The target is ferrous iron transport protein A from a Chloroflexota bacterium: MVSLPPELAAKVEHAPNAPVDLIVRVKDDPSAHVHELESLGWIVRRTFSLTPSVAIKGPASASLALANKNWVLAIEEDKPVHTM

The starting binder is a nanobody: QVQLVESGGGLVQAGGSLRLSCAASGNFGSRYSVGWYRQTPGSQRELVATIKLRGGNYAGNTNYVDSVKGRFTISGDNAKNTVYLQMSSLKPEDTAVYYCNLDDLDLPPGSDYDYWGQGTQVTVSS

Predicted complex (target, then binder):
Amino acid sequence: MVSLPPELAAKVEHAPNAPVDLIVRVKDDPSAHVHELESLGWIVRRTFSLTPSVAIKGPASASLALANKNWVLAIEEDKPVHTM
Amino acid sequence: QVQLVESGGGLVQAGGSLRLSCAASGNFGSRYSVGWYRQTPGSQRELVATIKLRGGNYAGNTNYVDSVKGRFTISGDNAKNTVYLQMSSLKPEDTAVYYCNLDDLDLPPGSDYDYWGQGTQVTVSS
């Protein structure tokens, strides 16, 4: 189980349907998790090989189930600039 | 560039139905999603439903937030380059301005395709 970044955790609590873009760092081949991520309600943007990770989009509340997956190492928001 | 025009909103009684349309025009990337969002004054814009498209084909995955599952259906018409949101069993809490947005999945989030028009108002009376 990984911790959600504080800003994301606040969205889960107060704005569960807010759209979020995330980078999920994974233990193994990120493409092996694409189907499962889609079944959890995420749109998979792309995968990254050098630091195994997946860029995804979905509602903030979907982060809770994701944080409990044993193949997830870290969750970060995928933002080129700060929100708000 | 890409232009999205929402239509189909209106006033409807609780339990009623509406179909929203998102007509797309312009030059698209090869992988994108179209999403329906809604917002009430003073609140953060929320996600409603998404559909993933490949090469202009609306045969991709659909997703819904829990509050609309079983009541709303997102779909596409490849011939018309249009995405629909069929809303059924409408509730007063569905009252909002509804927006569609196109996201090119090959670009970072918040790229040049982050278009938000004026939207279409849906009002559900009790």

The site centers on target strands carrying hydrophobic I43 and charged D21, R45 and K57. The nanobody's CDR3 lies against these residues, while its framework meets target N17, P19, G58 and P59. Numbering is sequential along each chain and follows no antibody scheme. All structures and binding outcomes here are computational estimates, and none has been measured. Each mutant is made from the best design so far, the incumbent, and compared with it.

Problem 1. Binder K52 in CDR2 forms a salt bridge with target E38, and binder L107 in CDR3 makes a backbone hydrogen bond to target R45. What do K52->S and L107->H do?

Solution. The mutant is predicted to bind better and becomes the incumbent. S52 only grazes target I43, and H107 keeps the backbone bond. Binder R31 gains a hydrogen bond to the target V44 backbone, binder S33 replaces Y37 in bonding to target K57, and binder D104 loses its backbone bond to target R45. The salt bridge appears dispensable, though neither substitution can be credited alone.

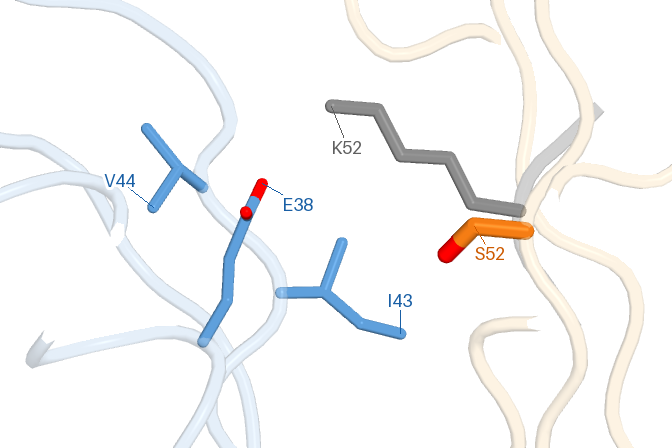
K52->S is shown with target E38, I43 and V44, the old side chain gray, the new one orange and target residues blue. Throughout, dashed lines are the polar contacts of just the one model drawn; a bond that most other predictions lack is treated as absent in the text.

Problem 2. In CDR3, L105 rests on target I43 and R45, H107 bonds to target R45, and P109 lies against target D21, R45 and D78. How do L105->I, H107->L and P109->S fare?

Solution. The calculation strongly disfavors them and finds no reliable binding pose. Together they may disturb the loop's fit around target R45.

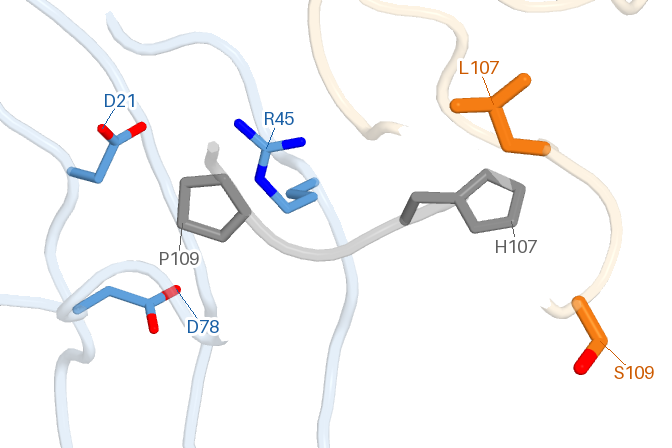
P109->S and H107->L, overlaid on the earlier pose, with target D21, R45 and D78.

Problem 3. R31 in CDR1 hydrogen-bonds to the backbone of target V44 and R45. What follows from R31->L?

Solution. Predicted binding is far worse, and the binder cannot be placed with confidence. Leucine's side chain cannot form hydrogen bonds, so it may suit this polar stretch of backbone poorly.

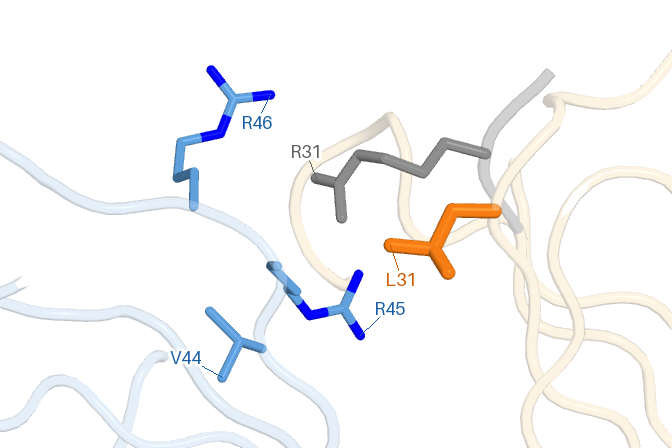
R31->L with target V44, R45 and R46.

Problem 4. With binder R31 bonded to the target backbone and P109 seated on target D21, R45 and D78, what about R31->I plus P109->I?

Solution. This mutant is far inferior by the score, with no dependable pose. It may suffer from a nonpolar residue at 31, the loss of proline, or both.

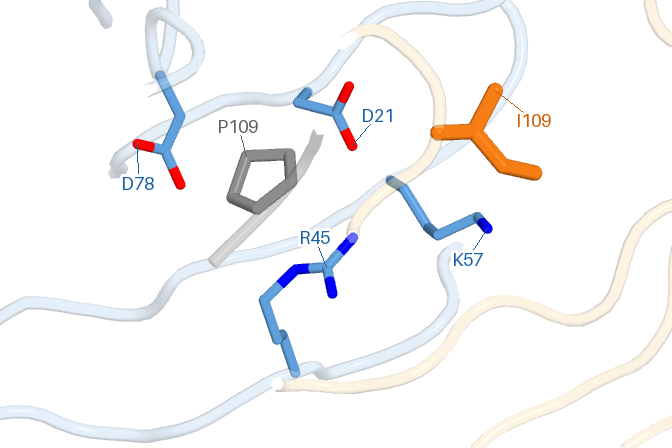
P109->I, overlaid on the earlier pose, with target D21, R45, K57 and D78.

Problem 5. Binder H107 reaches target R45 through its backbone. Does H107->S matter?

Solution. The mutant is predicted to bind worse, although S107 retains the bond. The contacts do not explain the difference.

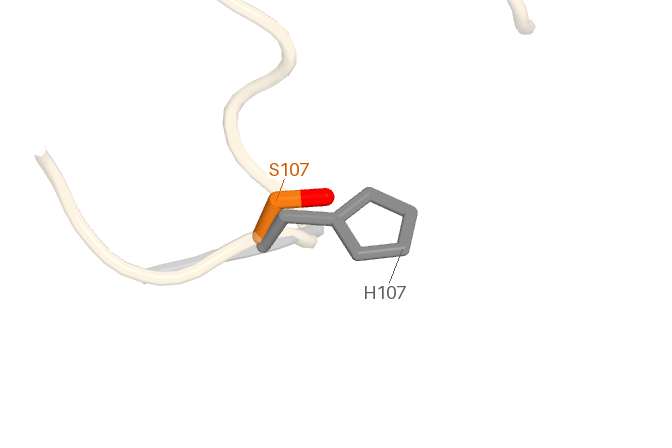
H107->S, with no target residue near enough to draw.

Problem 6. Binder P108 brushes target R45, while P109 sits against target D21, R45 and D78. What do P108->V and P109->L do?

Solution. They are heavily disfavored by the calculation, and no convincing complex emerges. Proline restricts backbone motion, so losing both may loosen CDR3.

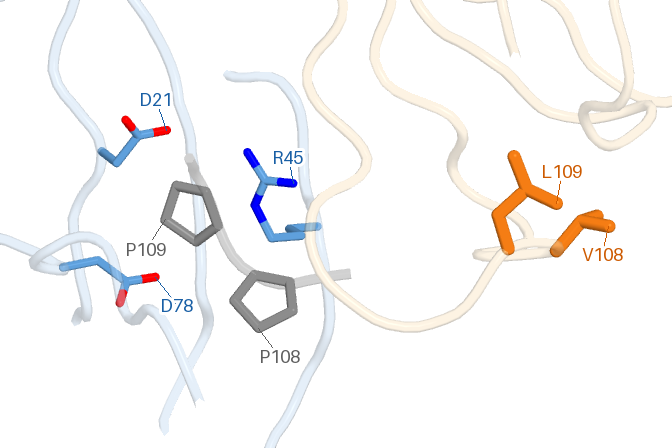
P109->L and P108->V, overlaid on the earlier pose, with target D21, R45 and D78.

Problem 7. In CDR3, D103 forms salt bridges with target R45 and K57, and D104 lightly touches target R45. How do D103->W and D104->V compare?

Solution. Predicted binding is much worse, and the pose is uncertain. A likely cause is that hydrophobic side chains cannot balance those two positive charges.

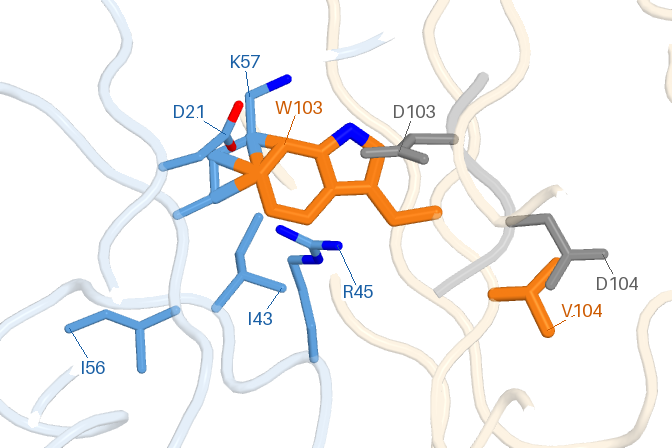
D103->W and D104->V with target D21, I43, R45, I56 and K57.

Problem 8. S33 in CDR1 contacts target I43 and hydrogen-bonds to target K57. What comes of S33->V?

Solution. The mutant is superior by the score and becomes the incumbent. V33 gives up the hydrogen bond but stays against target I43. A small hydrophobic side chain probably matches that isoleucine better than a hydroxyl does.

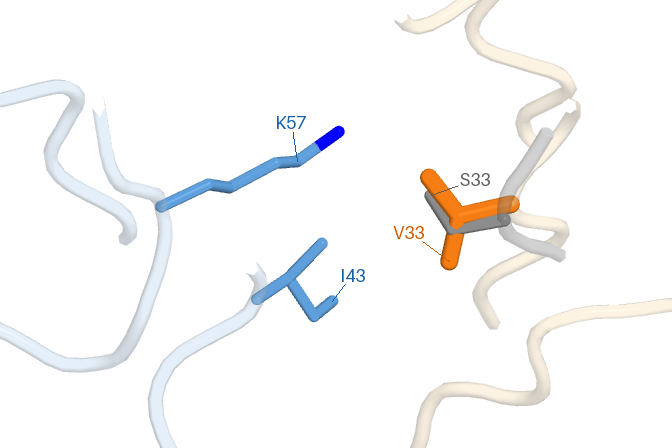
S33->V with target I43 and K57.

Problem 9. F28 in CDR1 has no lasting contact with the target. What does F28->I change?

Solution. The mutant is about level by the score, so the incumbent stays. I28 also lacks a stable contact, which probably explains the tie.

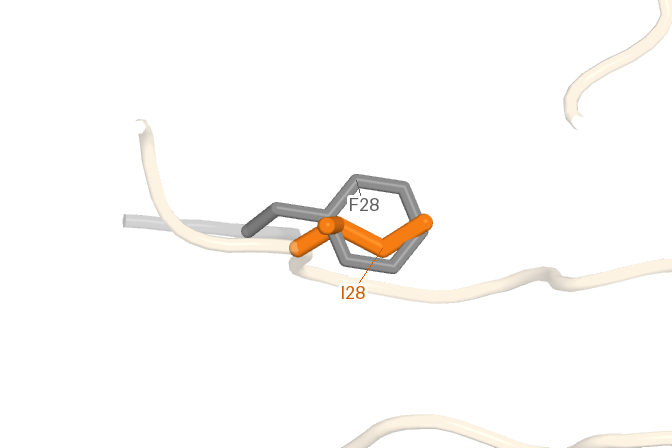
F28->I, with no target residue near enough to draw.

Problem 10. Binder L105 and P109 both lean on target R45, the first also on target I43 and the second on target D21 and D78. What happens with L105->F and P109->I?

Solution. The mutant is predicted to bind far worse and has no trustworthy pose. The larger side chains may fit poorly around target R45, but their effects cannot be separated.

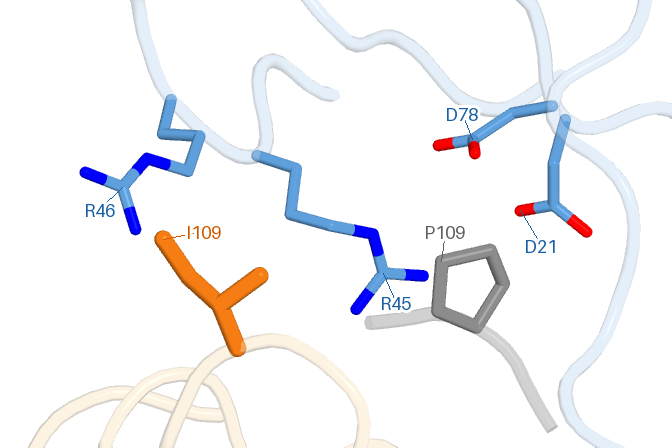
P109->I, overlaid on the earlier pose, with target D21, R45, R46 and D78.

Problem 11. Binder V33 and L105 cover target I43, and binder L105 and H107 meet target R45. How do V33->E, L105->F and H107->I fare?

Solution. They are far inferior by the score, leaving the binder's placement unresolved. A charge beside hydrophobic target I43 could be costly, as could either CDR3 substitution.

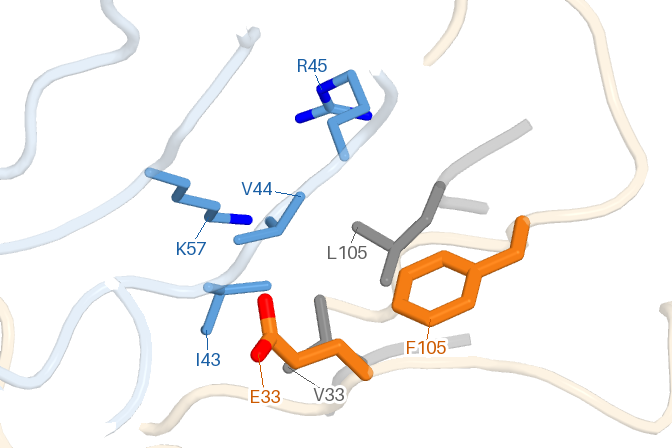
L105->F and V33->E, overlaid on the earlier pose, with target I43, V44, R45 and K57.

Problem 12. In the incumbent's CDR1, R31 bonds to the target R45 backbone, while F28 and Y32 make no persistent contact. What do F28->I, R31->H and Y32->A do?

Solution. The calculation favors this mutant, and all three substitutions are carried forward. H31 only skims target V44 and R45, and I28 and A32 make no persistent contact, so the contacts do not explain the gain. F28->I alone was neutral, which points toward the other two or the combination. Histidine's polarity may make it acceptable where leucine was not.

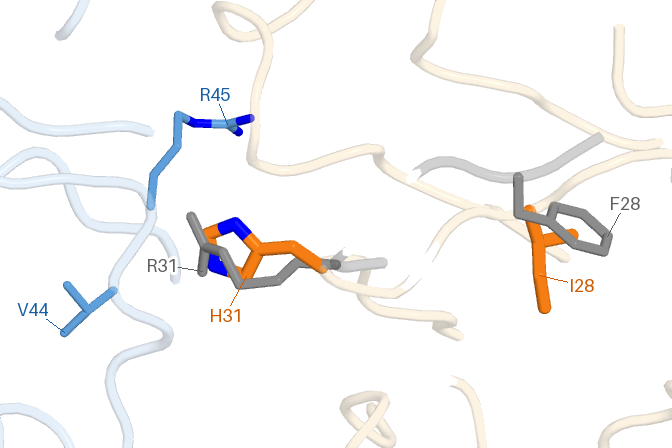
R31->H and F28->I with target V44 and R45.

Problem 13. Binder P109 still nestles against target D21, R45 and D78. What is the effect of P109->Q alone?

Solution. Predicted binding is far worse. Q109 holds no stable contact, and the pose shifts. Binder T50 and L105 leave target I43, and binder D103 moves away from the like-charged target D21. Binder N63 gains a hydrogen bond to the target E38 backbone, and binder D114 a salt bridge with target K57, but these evidently do not compensate. Proline's compact ring probably helps seat the whole loop.

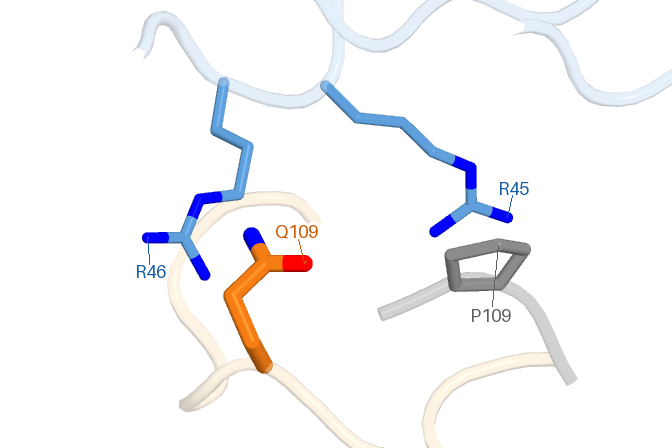
P109->Q, with the old binder overlaid on the new pose, beside target R45 and R46.

Problem 14. Binder V33 touches target I43, while binder H107 bonds to target R45 and P108 grazes it. What about V33->M, H107->W and P108->V?

Solution. The calculation strongly disfavors the mutant and yields no reliable pose. Added bulk or a less rigid loop could be responsible.

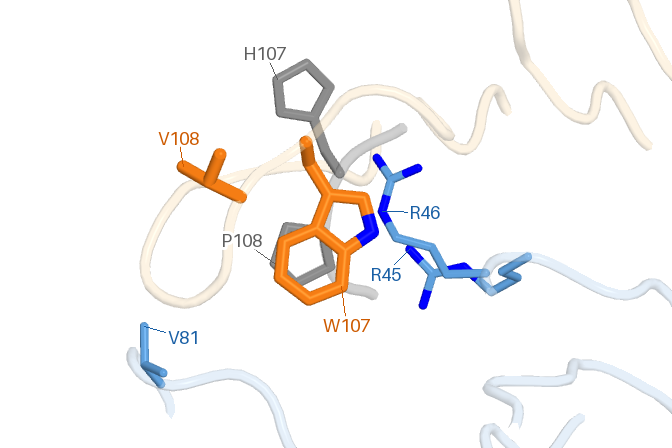
H107->W and P108->V with target R45, R46 and V81.

Problem 15. Binder L105 and P109 together cover target D21, I43, R45 and D78. How do L105->W and P109->W compare?

Solution. The mutant is much inferior by the score, without a credible complex. Two tryptophans are probably too large for the incumbent's arrangement.

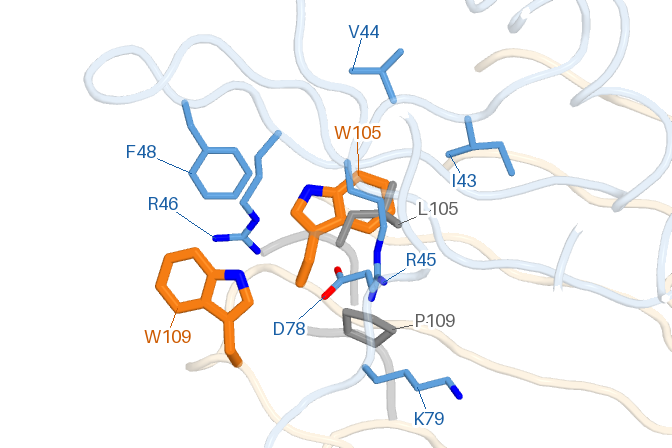
L105->W and P109->W with target I43, V44, R45, R46, F48, D78 and K79.

Problem 16. In CDR3, G110 just reaches target V81, and S111 has no regular partner on the target. What follows from G110->F and S111->M?

Solution. Binding is predicted to be far worse, with no clear pose. Glycine may allow a turn or a close approach that larger residues prevent.

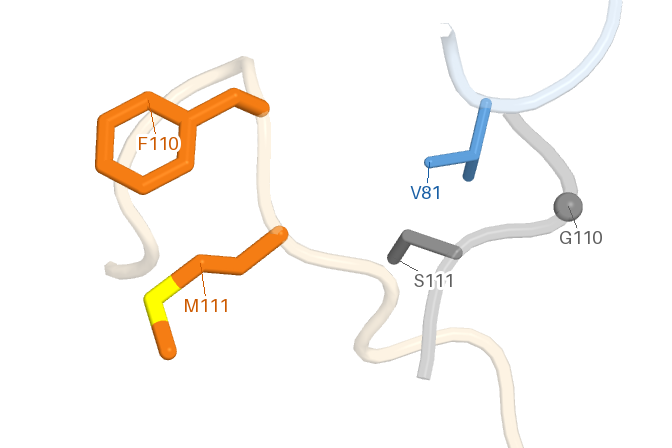
G110->F and S111->M, overlaid on the earlier pose, with target V81.

Problem 17. Binder P108 and G110 lightly touch target R45 and V81, respectively, and S111 lacks a lasting contact. What do P108->G, G110->E and S111->T do?

Solution. The calculation heavily disfavors them and cannot place the binder reliably. These positions touch little of the target, so their role may be to shape the loop around P109.

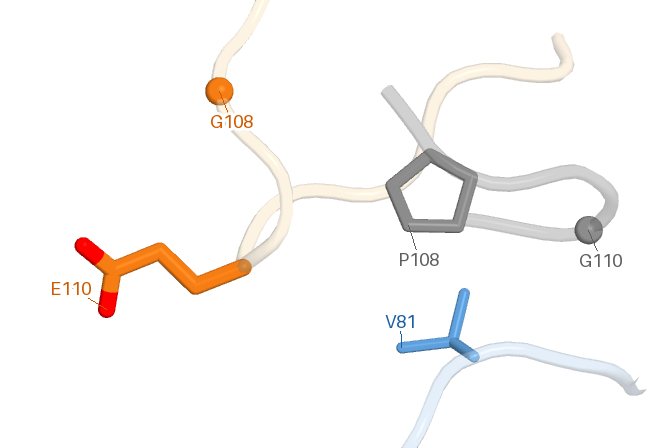
P108->G and G110->E, overlaid on the earlier pose, with target V81.

The best design overall is the mutant from Problem 12, carrying F28->I, R31->H, Y32->A, S33->V, K52->S and L107->H. It is predicted to bind far better than the starting nanobody, and its interface is modelled with confidence.

Its sequence is: QVQLVESGGGLVQAGGSLRLSCAASGNIGSHAVVGWYRQTPGSQRELVATISLRGGNYAGNTNYVDSVKGRFTISGDNAKNTVYLQMSSLKPEDTAVYYCNLDDLDHPPGSDYDYWGQGTQVTVSS

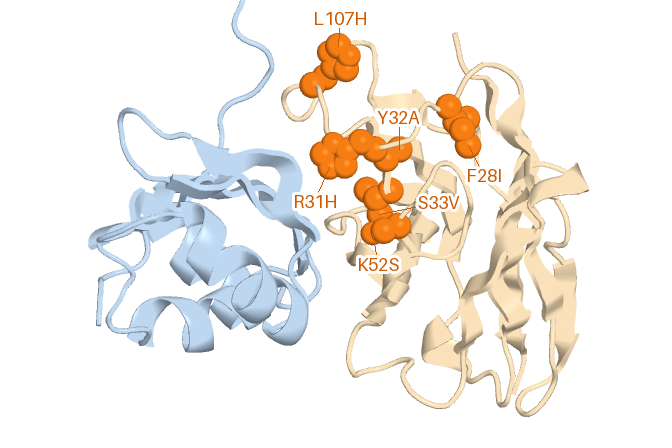
The final complex shows the target in pale blue and the binder in pale orange, with side chains that differ from the start as orange spheres.

The predictions favor a binder that covers target I43 with modestly sized side chains, here V33, T50 and L105, and pairs an acidic D103 with target R45 and K57. They favor proline at 109 against target D21, R45 and D78, and histidine over serine at 107, whose backbone bonds to target R45. The framework contacts, untested by substitution, complete the interface: binder E46, L47 and V65 gather around target N17, Q44 meets target A18, N63 meets target G41, and Y37 engages target P19 and K57.

The clearest substitutions to avoid are R31->L and P109->Q, each strongly disfavored alone. Combined substitutions also caution against any other replacement of binder P109, removing the charge at 103, aromatic bulk at 105, a long or charged residue at 33, and disturbing P108 or G110. On this target, the calculation favors preserving the shape of CDR3 and adjusting the residues around it.